# Substitutions in a minibinder against a STAS/SEC14 domain-containing protein

The target is a STAS/SEC14 domain-containing protein from Desulfobulbales.

Target sequence: MDVRFDIDKEHKIITGVVSGALHRDVLLNMLAQLRIISSNNTGYNLLFDLRQTSLKSSQMHMYQVIDVLSSIVDLKEQLGDKIAHVAPDSEDRVEHALKIGALANIRGLNYEVFTDRDLAWKWLRE

Starting binder sequence: SSFFDELKESERELEETLSDEEKELFKEFKEFFFGDDPEEGYKDFFGDDPDNYSEEEQAYLLEILRENASLFIKMKLKERQ

Backbone model:
């Protein structure tokens, strides 16, 4: 499905809104767009809004998420200090998101998981 | 499957190099990422049929396990300081 980016120049936040089924091609498309956008808007914090996504384990595995996180680390010099992950508000999706957050944190990324986009936005502005 | 047998052997080998505190953290890592049903958690992490990957890909997946476990342990030890 789709990834859409919005750029808030006032607060220096890049928001990626993802919709549809999560799979490898969606993540690769997101990374390609993020690389370009973050090169043109350096030092911006990130918000990934995943509330409109579905996840089936057969379509995406955690080692593939590790590859995505490694690519984000490669962009670290053109990103801000904070990355917010807004997950769908269900137990399985929050648990999955917390695993992603832990994998990001062990790589030195300041990555936080939320289910409330307004709280994520507030955190990114602190 | 031979990959999961190699994975379990790799876990035992790593654990043998760890202090008692690090062994506890390694157990926390495994519980957090693989859960109470290790077979399902391993499949979620590595895929349903990792034996069908090339030998190079299988070695990469085993390396990923060791690297992420080590990073997790390192981070947790720093948090305790």
């Amino acid at each position: 499905m789709d990834v859409r980016f919005d750029i808030d120049k006032e607060h220096k936040i890049i928001t990626g809104v993802v919709s549809g089924a999560l799979h490898r091609d969606v993540l690769l498309n997101m990374l390609a767009q993020l690389r370009i956008i973050s090169s043109n808007n350096t030092g911006y914090n990130l918000l990934f809004d995943l509330r409109q996504t579905s996840l089936k384990s057969s379509q995406m595995h955690m080692y593939q998420v590790i590859d995505v996180l490694s690519s984000i680390v490669d962009l670290k010099e053109q990103l801000g200090d904070k990355i917010a992950h807004v997950a769908p508000d269900s137990e399985d999706r929050v648990e999955h998101a917390l695993k992603i957050g832990a994998l990001a944190n062990i790589r030195g990324l300041n990555y936080e998981v939320f289910t409330d986009r307004d709280l994520a936005w507030k955190w990114l502005r602190e | 499957s031979s990959f999961f047998d190699e994975l379990k052997e790799s876990e035992r080998e790593l654990e043998e190099t760890l202090s008692d505190e690090e062994k506890e953290l390694f157990k926390e890592f495994k519980e957090f990422f693989f859960g109470d049903d290790p077979e399902e958690g391993y499949k979620d992490f590595f895929g349903d049929d990792p034996d069908n990957y090339s030998e190079e890909e299988q070695a990469y997946l085993l390396e990923i396990l060791r690297e992420n476990a080590s990073l997790f342990i390192k981070m947790k030890l720093k948090e305790r300081q």

All structures and binding outcomes here are computed predictions, with no experimental measurements behind them.

## F72W

The F72W mutant is probably a better binder than the starting design. In binder helix 4, Phe72 rests against the target's Ile106, and Trp72 keeps the same partner. The larger indole ring may cover this hydrophobic side chain more fully, apparently outweighing the loss of a backbone hydrogen bond between binder Asp44 and target Met62. The substitution is carried forward, and this mutant becomes the incumbent, the best design so far on which new mutants are built.

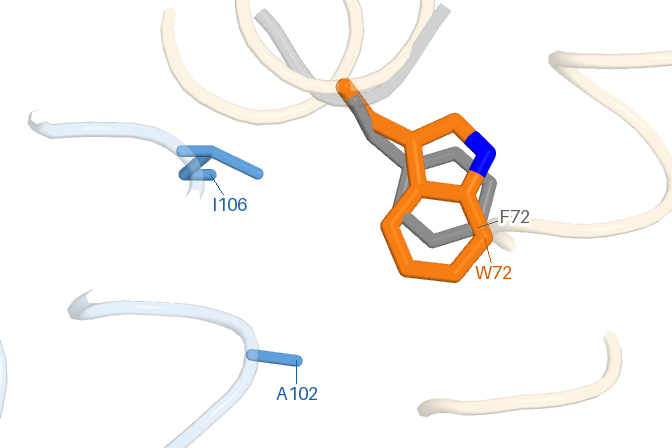
F72W beside target Ala102 and Ile106, with the old side chain in gray, the new one in orange and target residues in blue. Dashes in these pictures mark polar contacts in a single prediction; the description keeps to bonds found in a majority of the models.

## I64L

Carrying I64L, the binder is predicted to bind much like the incumbent. Ile64, in binder helix 4, only grazes target Tyr63 and Ile66, whereas leucine settles against both. Elsewhere, binder Phe45 loses its backbone hydrogen bond with target Met62, so the gain and the loss may cancel. Ile64 stays.

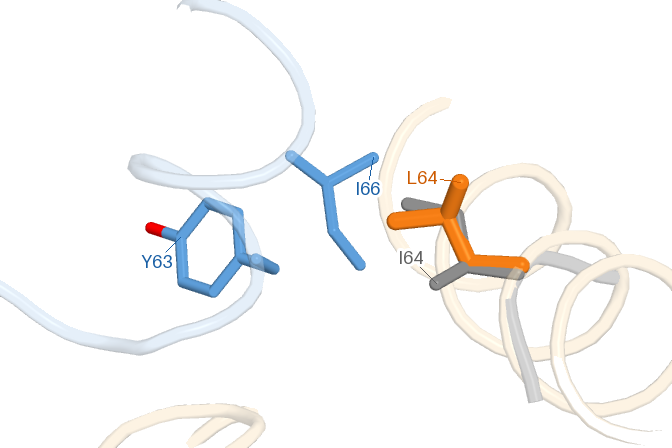
I64L with target Tyr63 and Ile66.

## D44E

If the binder takes on D44E, its engagement with the target will likely be preserved. Asp44, in binder helix 3, forms a salt bridge with target Lys99 and a backbone hydrogen bond to target His61. The longer glutamate keeps the charge and the salt bridge, but the His61 bond disappears, as does the backbone bond between binder Phe45 and target Met62. These losses seem to cost little, and the incumbent is unchanged.

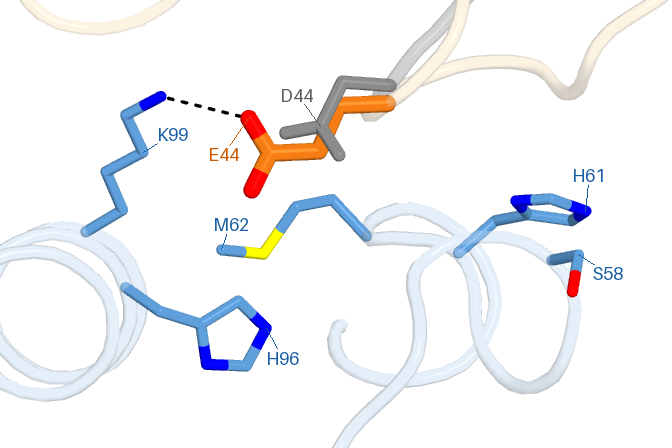
D44E among target Ser58, His61, Met62, His96 and Lys99.

## G47F

G47F is expected to weaken the complex relative to the incumbent. Gly47 lies in a binder loop and just brushes target His61. Phenylalanine reaches target Leu55, Ser57 and His96, while binder Phe46 gains contact with target Met62 and binder Tyr53 leans on and hydrogen-bonds to target His61.

In exchange, the backbone hydrogen bonds from binder Asp44 and Phe45 to target His61, Met62 and Tyr63 are lost. A bulky residue in place of flexible glycine may shift the loop and helix 3 into a poorer fit, despite the added contacts. Gly47 is retained.

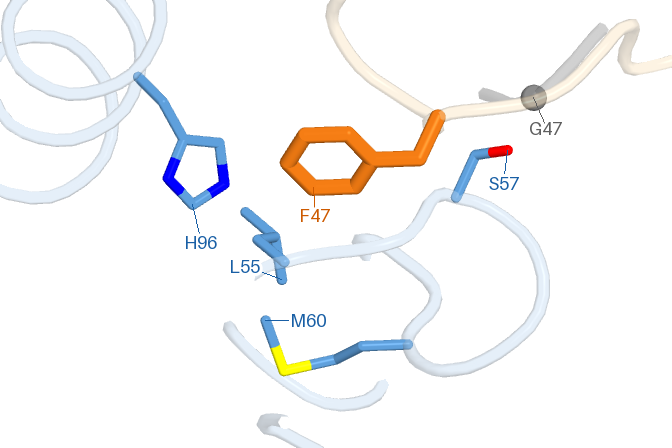
G47F near target Leu55, Ser57, Met60 and His96, with the old binder superimposed on the new pose.

## W72H

Introducing W72H sharply decreases the binder's predicted affinity. Where the incumbent's Trp72 lies against target Ile106, histidine hardly reaches it. Histidine is smaller and more polar than either phenylalanine or tryptophan, so the series suggests that this site rewards a broad hydrophobic face, and that aromaticity alone is insufficient. The incumbent keeps Trp72.

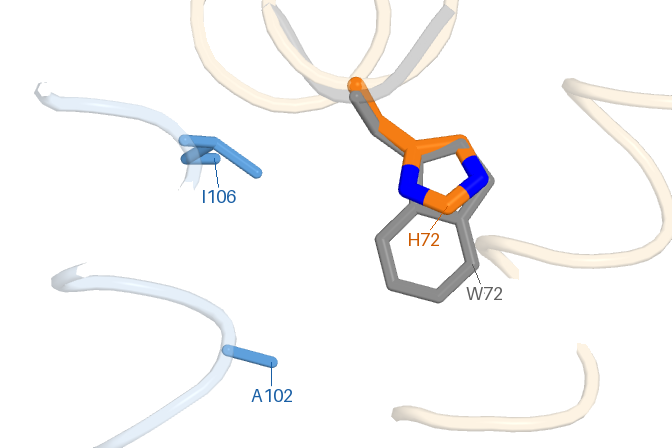
W72H next to target Ala102 and Ile106.

## Y60V

For binding to the target, Y60V is computed to have essentially no effect. Tyr60, in binder helix 4, hydrogen-bonds to target Asp67, while the short, nonpolar valine finds no lasting partner on the target. Binder Phe45 also loses contact with target Ile66. The hydrogen bond may be worth little because water can satisfy both groups when they are apart. The substitution is not adopted.

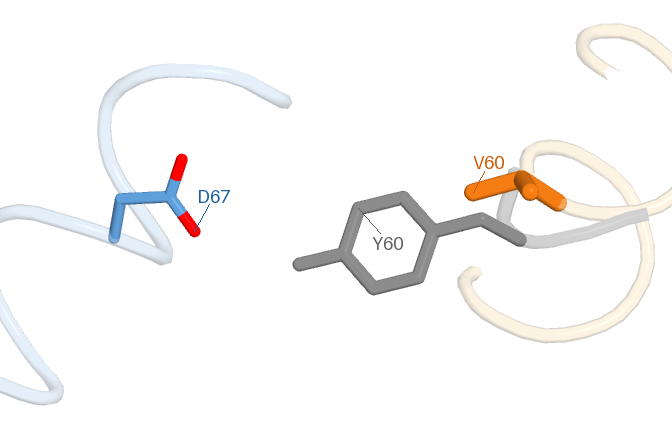
Y60V and target Asp67.

## N68M

The N68M mutant is probably a worse binder than the incumbent. Asn68, in binder helix 4, sits against target Ile106 and hydrogen-bonds to target Arg107. Methionine gives up both interactions and meets target Ile66 and Leu103 instead. The new hydrophobic contacts apparently do not make up for a small amide placed where it can pair with the arginine. Asn68 remains.

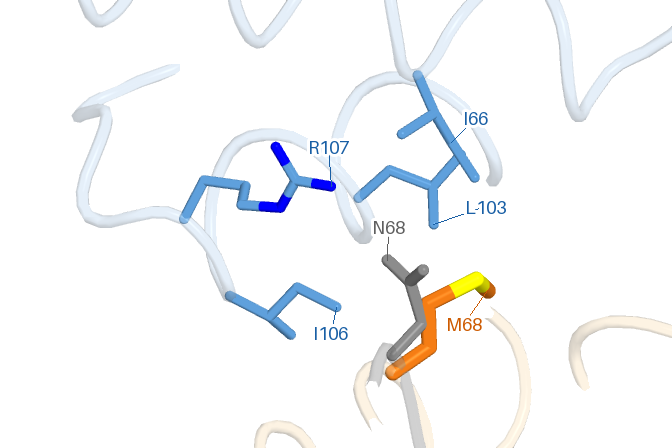
N68M with target Ile66, Leu103, Ile106 and Arg107.

## F32L

With F32L, the binder is modelled as binding far worse than the incumbent. Phe32, in binder helix 2, lies across Leu98, Lys99 and Ala102 of a target helix. Leucine loses Leu98 and makes only glancing contact with the other two. It is still hydrophobic, so the likely problem is shape: it lacks the reach and flat face of the ring. The mutant is set aside.

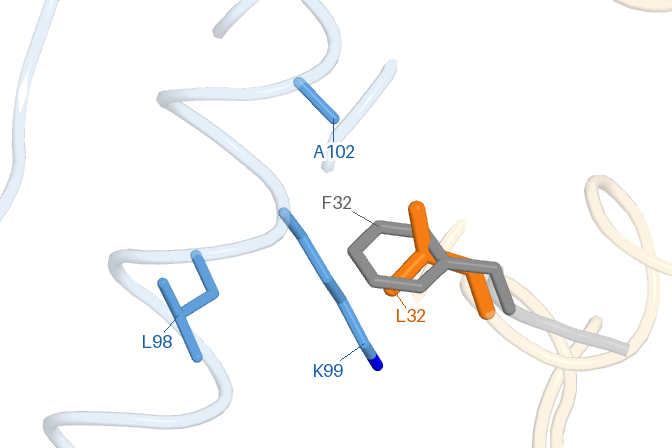
F32L facing target Leu98, Lys99 and Ala102.

## F45Q

If the binder takes on F45Q, its hold on the target will likely be impaired. In the incumbent, Phe45 of helix 3 contacts target Met62 and Ile66 and forms backbone hydrogen bonds with target Met62 and Tyr63. Glutamine retains only the bond to Met62.

Binder Asp44, Tyr53 and Tyr60 also lose their hydrogen bonds to target His61, Tyr63 and Asp67, respectively, although binder Ile64 gains contact with target Tyr63. The spread of these changes suggests that the phenyl ring helps seat this whole part of the binder. Phe45 is kept.

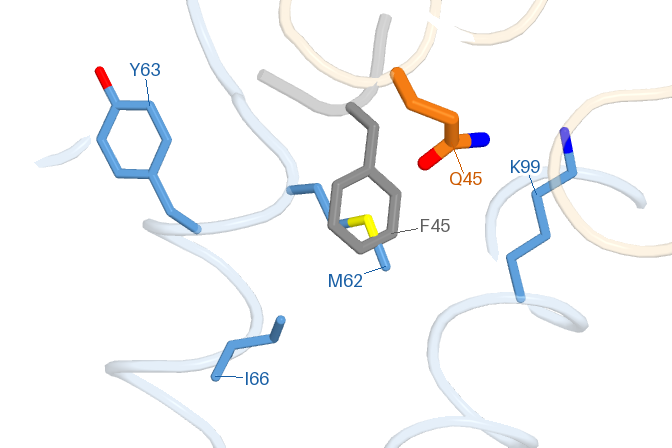
F45Q among target Met62, Tyr63, Ile66 and Lys99.

## F32Y

F32Y is expected to give a weaker complex than the incumbent's. Binder Tyr32 still lies against target Lys99 and Ala102, but a hydrogen bond to the backbone of target Leu98 replaces phenylalanine's packing against that residue. Binder Asp44 also loses its backbone bond to target His61. Accommodating the hydroxyl and stripping its water may cost more than the new bond returns. The substitution is dropped.

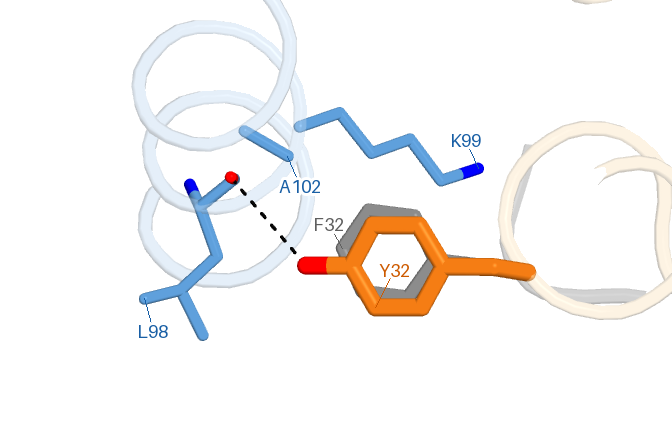
F32Y alongside target Leu98, Lys99 and Ala102.

## F32H

Putting F32H into the incumbent greatly lowers its computed affinity. Binder His32 only skims target Lys99 and Ala102 and loses the contact that Phe32 makes with target Leu98. Both histidine and leucine fare worse than tyrosine, which points to the value of a six-membered ring here. Phe32 stays in place.

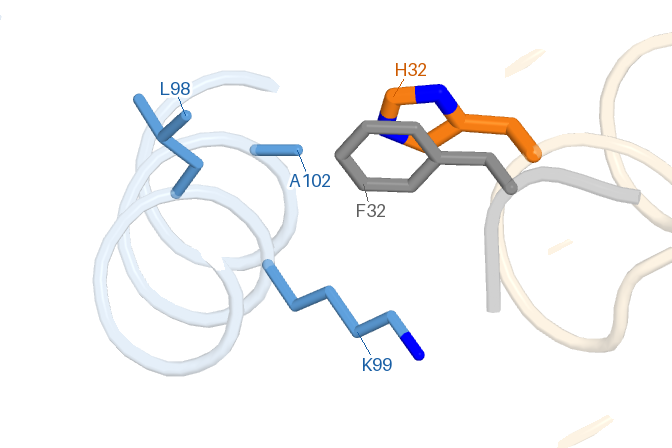
F32H with target Leu98, Lys99 and Ala102.

## Y60R

The predicted effect of Y60R on binding is neutral. Binder Arg60 forms a salt bridge with target Asp67 in place of tyrosine's hydrogen bond, while binder Asp44 and Tyr53 lose their hydrogen bonds to target His61 and Tyr63. Tyrosine, valine and arginine all perform similarly, suggesting that position 60 contributes little even with a complementary charge. The incumbent stands.

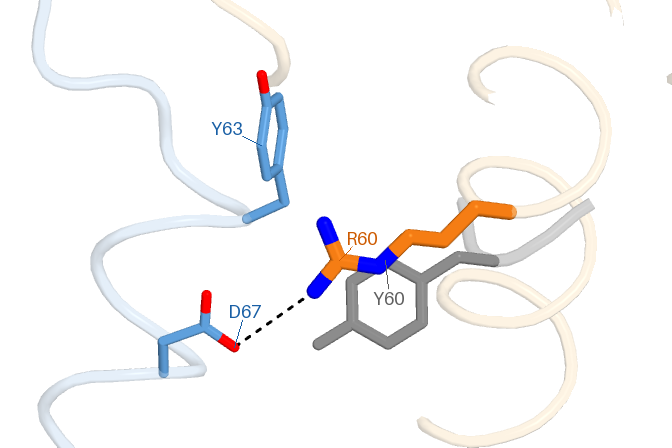
Y60R near target Tyr63 and Asp67.

## F33Q

The F33Q mutant is probably a much worse binder than the incumbent. Phe33, in binder helix 2, presses against target Lys99 and Leu103 and makes a backbone hydrogen bond to that lysine. Glutamine loses the bond and has only faint contact with target Met62, Lys99 and Leu103.

Hydrogen bonds also vanish between binder Asp44 and target His61, and from binder Phe45 and Tyr53 to target Tyr63. The ring plausibly acts as an anchor on the nonpolar surface formed by the leucine and the lysine's carbon chain, a role that suits a polar amide poorly. Phe33 is retained.

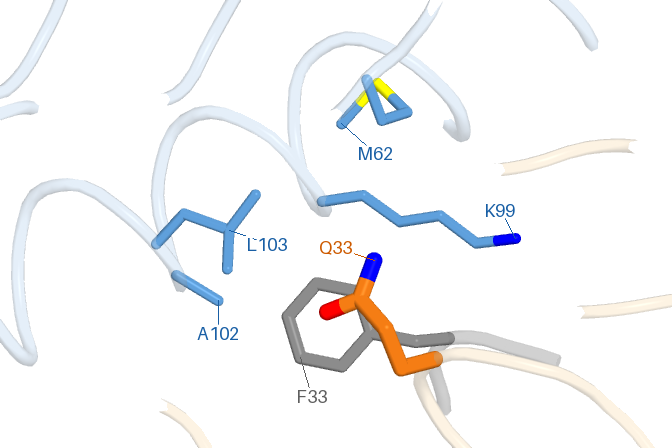
F33Q among target Met62, Lys99, Ala102 and Leu103.

## M75Y

Carrying M75Y, the binder is predicted to bind better than the incumbent. In binder helix 4, both Met75 and Tyr75 rest on target Asn105 and Ile106. Binder Leu71 gains contact with target Arg107, while binder Asn68 loses contact with target Ile106 and binder Tyr53 loses its hydrogen bond to target Tyr63.

These exchanges do not clearly explain the gain, though a rigid ring may cover the target helix better than flexible methionine. The mutant, which also carries F72W, becomes the incumbent.

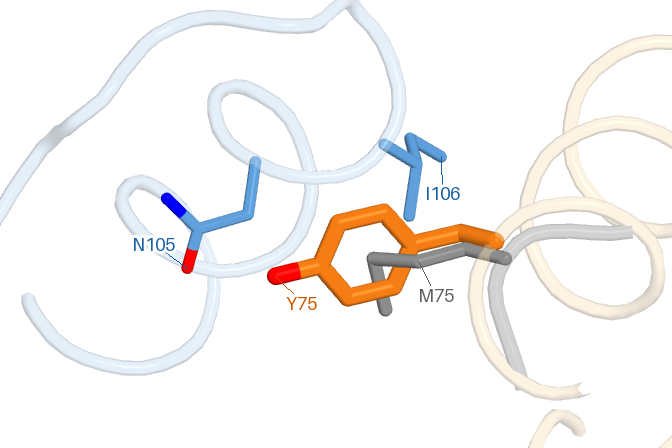
M75Y beside target Asn105 and Ile106.

## D44E on the F72W+M75Y background

If this incumbent takes on D44E, its binding will likely be maintained. Here neither Asp44 nor Glu44 of the binder has a persistent contact with the target. The substitution is thus neutral both with and without a salt bridge to target Lys99, suggesting that the length of this acidic side chain matters little. Asp44 stays.

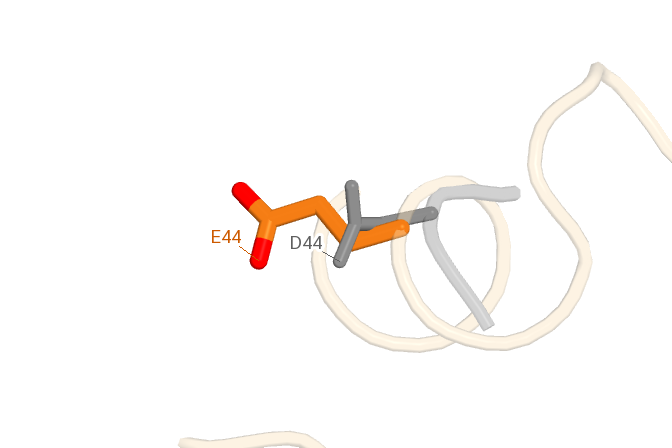
D44E, with no target residue close enough to be drawn.

## F32Q

F32Q is expected to weaken the incumbent's complex severely. The close fit of binder Phe32 against target Leu98, Lys99 and Ala102 dwindles to marginal contact with the first two. Binder Phe33 picks up target Ala102, but binder Leu71 and Trp72 lose their packing against target Arg107 and Ile106. Replacing the ring with a flexible polar chain therefore seems to disturb helix 4 as well. The substitution is not carried forward.

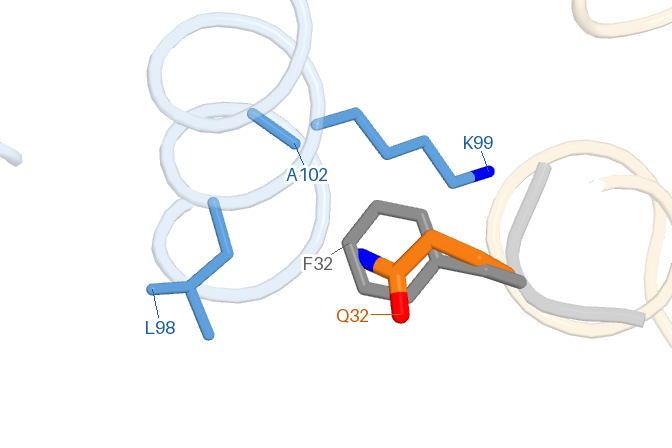
F32Q opposite target Leu98, Lys99 and Ala102.

## F45L

Introducing F45L causes a large drop in predicted affinity. The incumbent's Phe45 nestles against target Met62 and Tyr63 and shares a backbone hydrogen bond with Met62. Leucine keeps only the packing against Met62. Binder Phe46 gains contact with that methionine, and both it and binder Tyr53 form hydrogen bonds to target His61, without making up the loss. Since neither glutamine nor leucine can stand in for it, the ring's shape probably matters beyond its hydrophobicity. Phe45 remains.

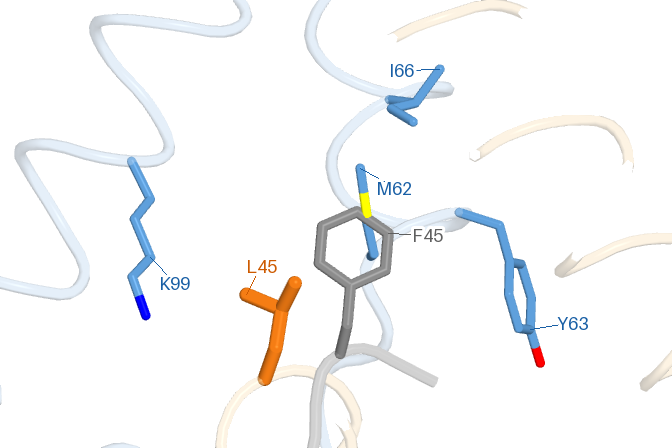
F45L with target Met62, Tyr63, Ile66 and Lys99.

## F72W+M75Y

The best design overall is F72W+M75Y. It is predicted to bind far better than the starting design, and its interface is modelled with confidence.

Final binder sequence: SSFFDELKESERELEETLSDEEKELFKEFKEFFFGDDPEEGYKDFFGDDPDNYSEEEQAYLLEILRENASLWIKYKLKERQ

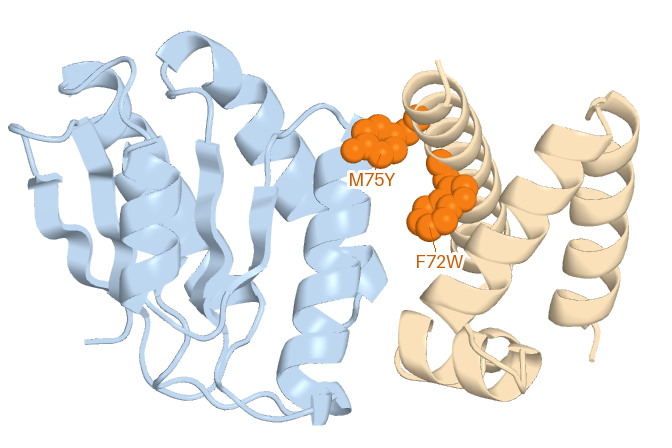
The whole final complex, with the target in pale blue, the binder in pale orange and the side chains changed by F72W+M75Y as orange spheres.

The predictions favor a binder that lays aromatic rings over two stretches of the target, Met62 to Tyr63 and Leu98 to Arg107. Binder positions 32, 33 and 45 do best with phenylalanine among the residues tried: Phe32 and Phe33 cover target Leu98, Lys99, Ala102 and Leu103, while Phe45 holds target Met62 and Tyr63. Around target Ile106, the preference is for large rings, the binder's Trp72 and Tyr75, with polar Asn68 pairing with target Arg107. Binder Phe46, Leu61, Ile64 and Leu71 add packing, though of these only position 64 is tested.

Binder positions 44, 60 and 64 tolerate the substitutions tried, with no predicted gain. The predictions argue against smaller or more polar side chains at binder positions 32, 33 and 45, including even an added hydroxyl at 32, and against histidine at 72, methionine at 68 and phenylalanine in place of the loop's Gly47.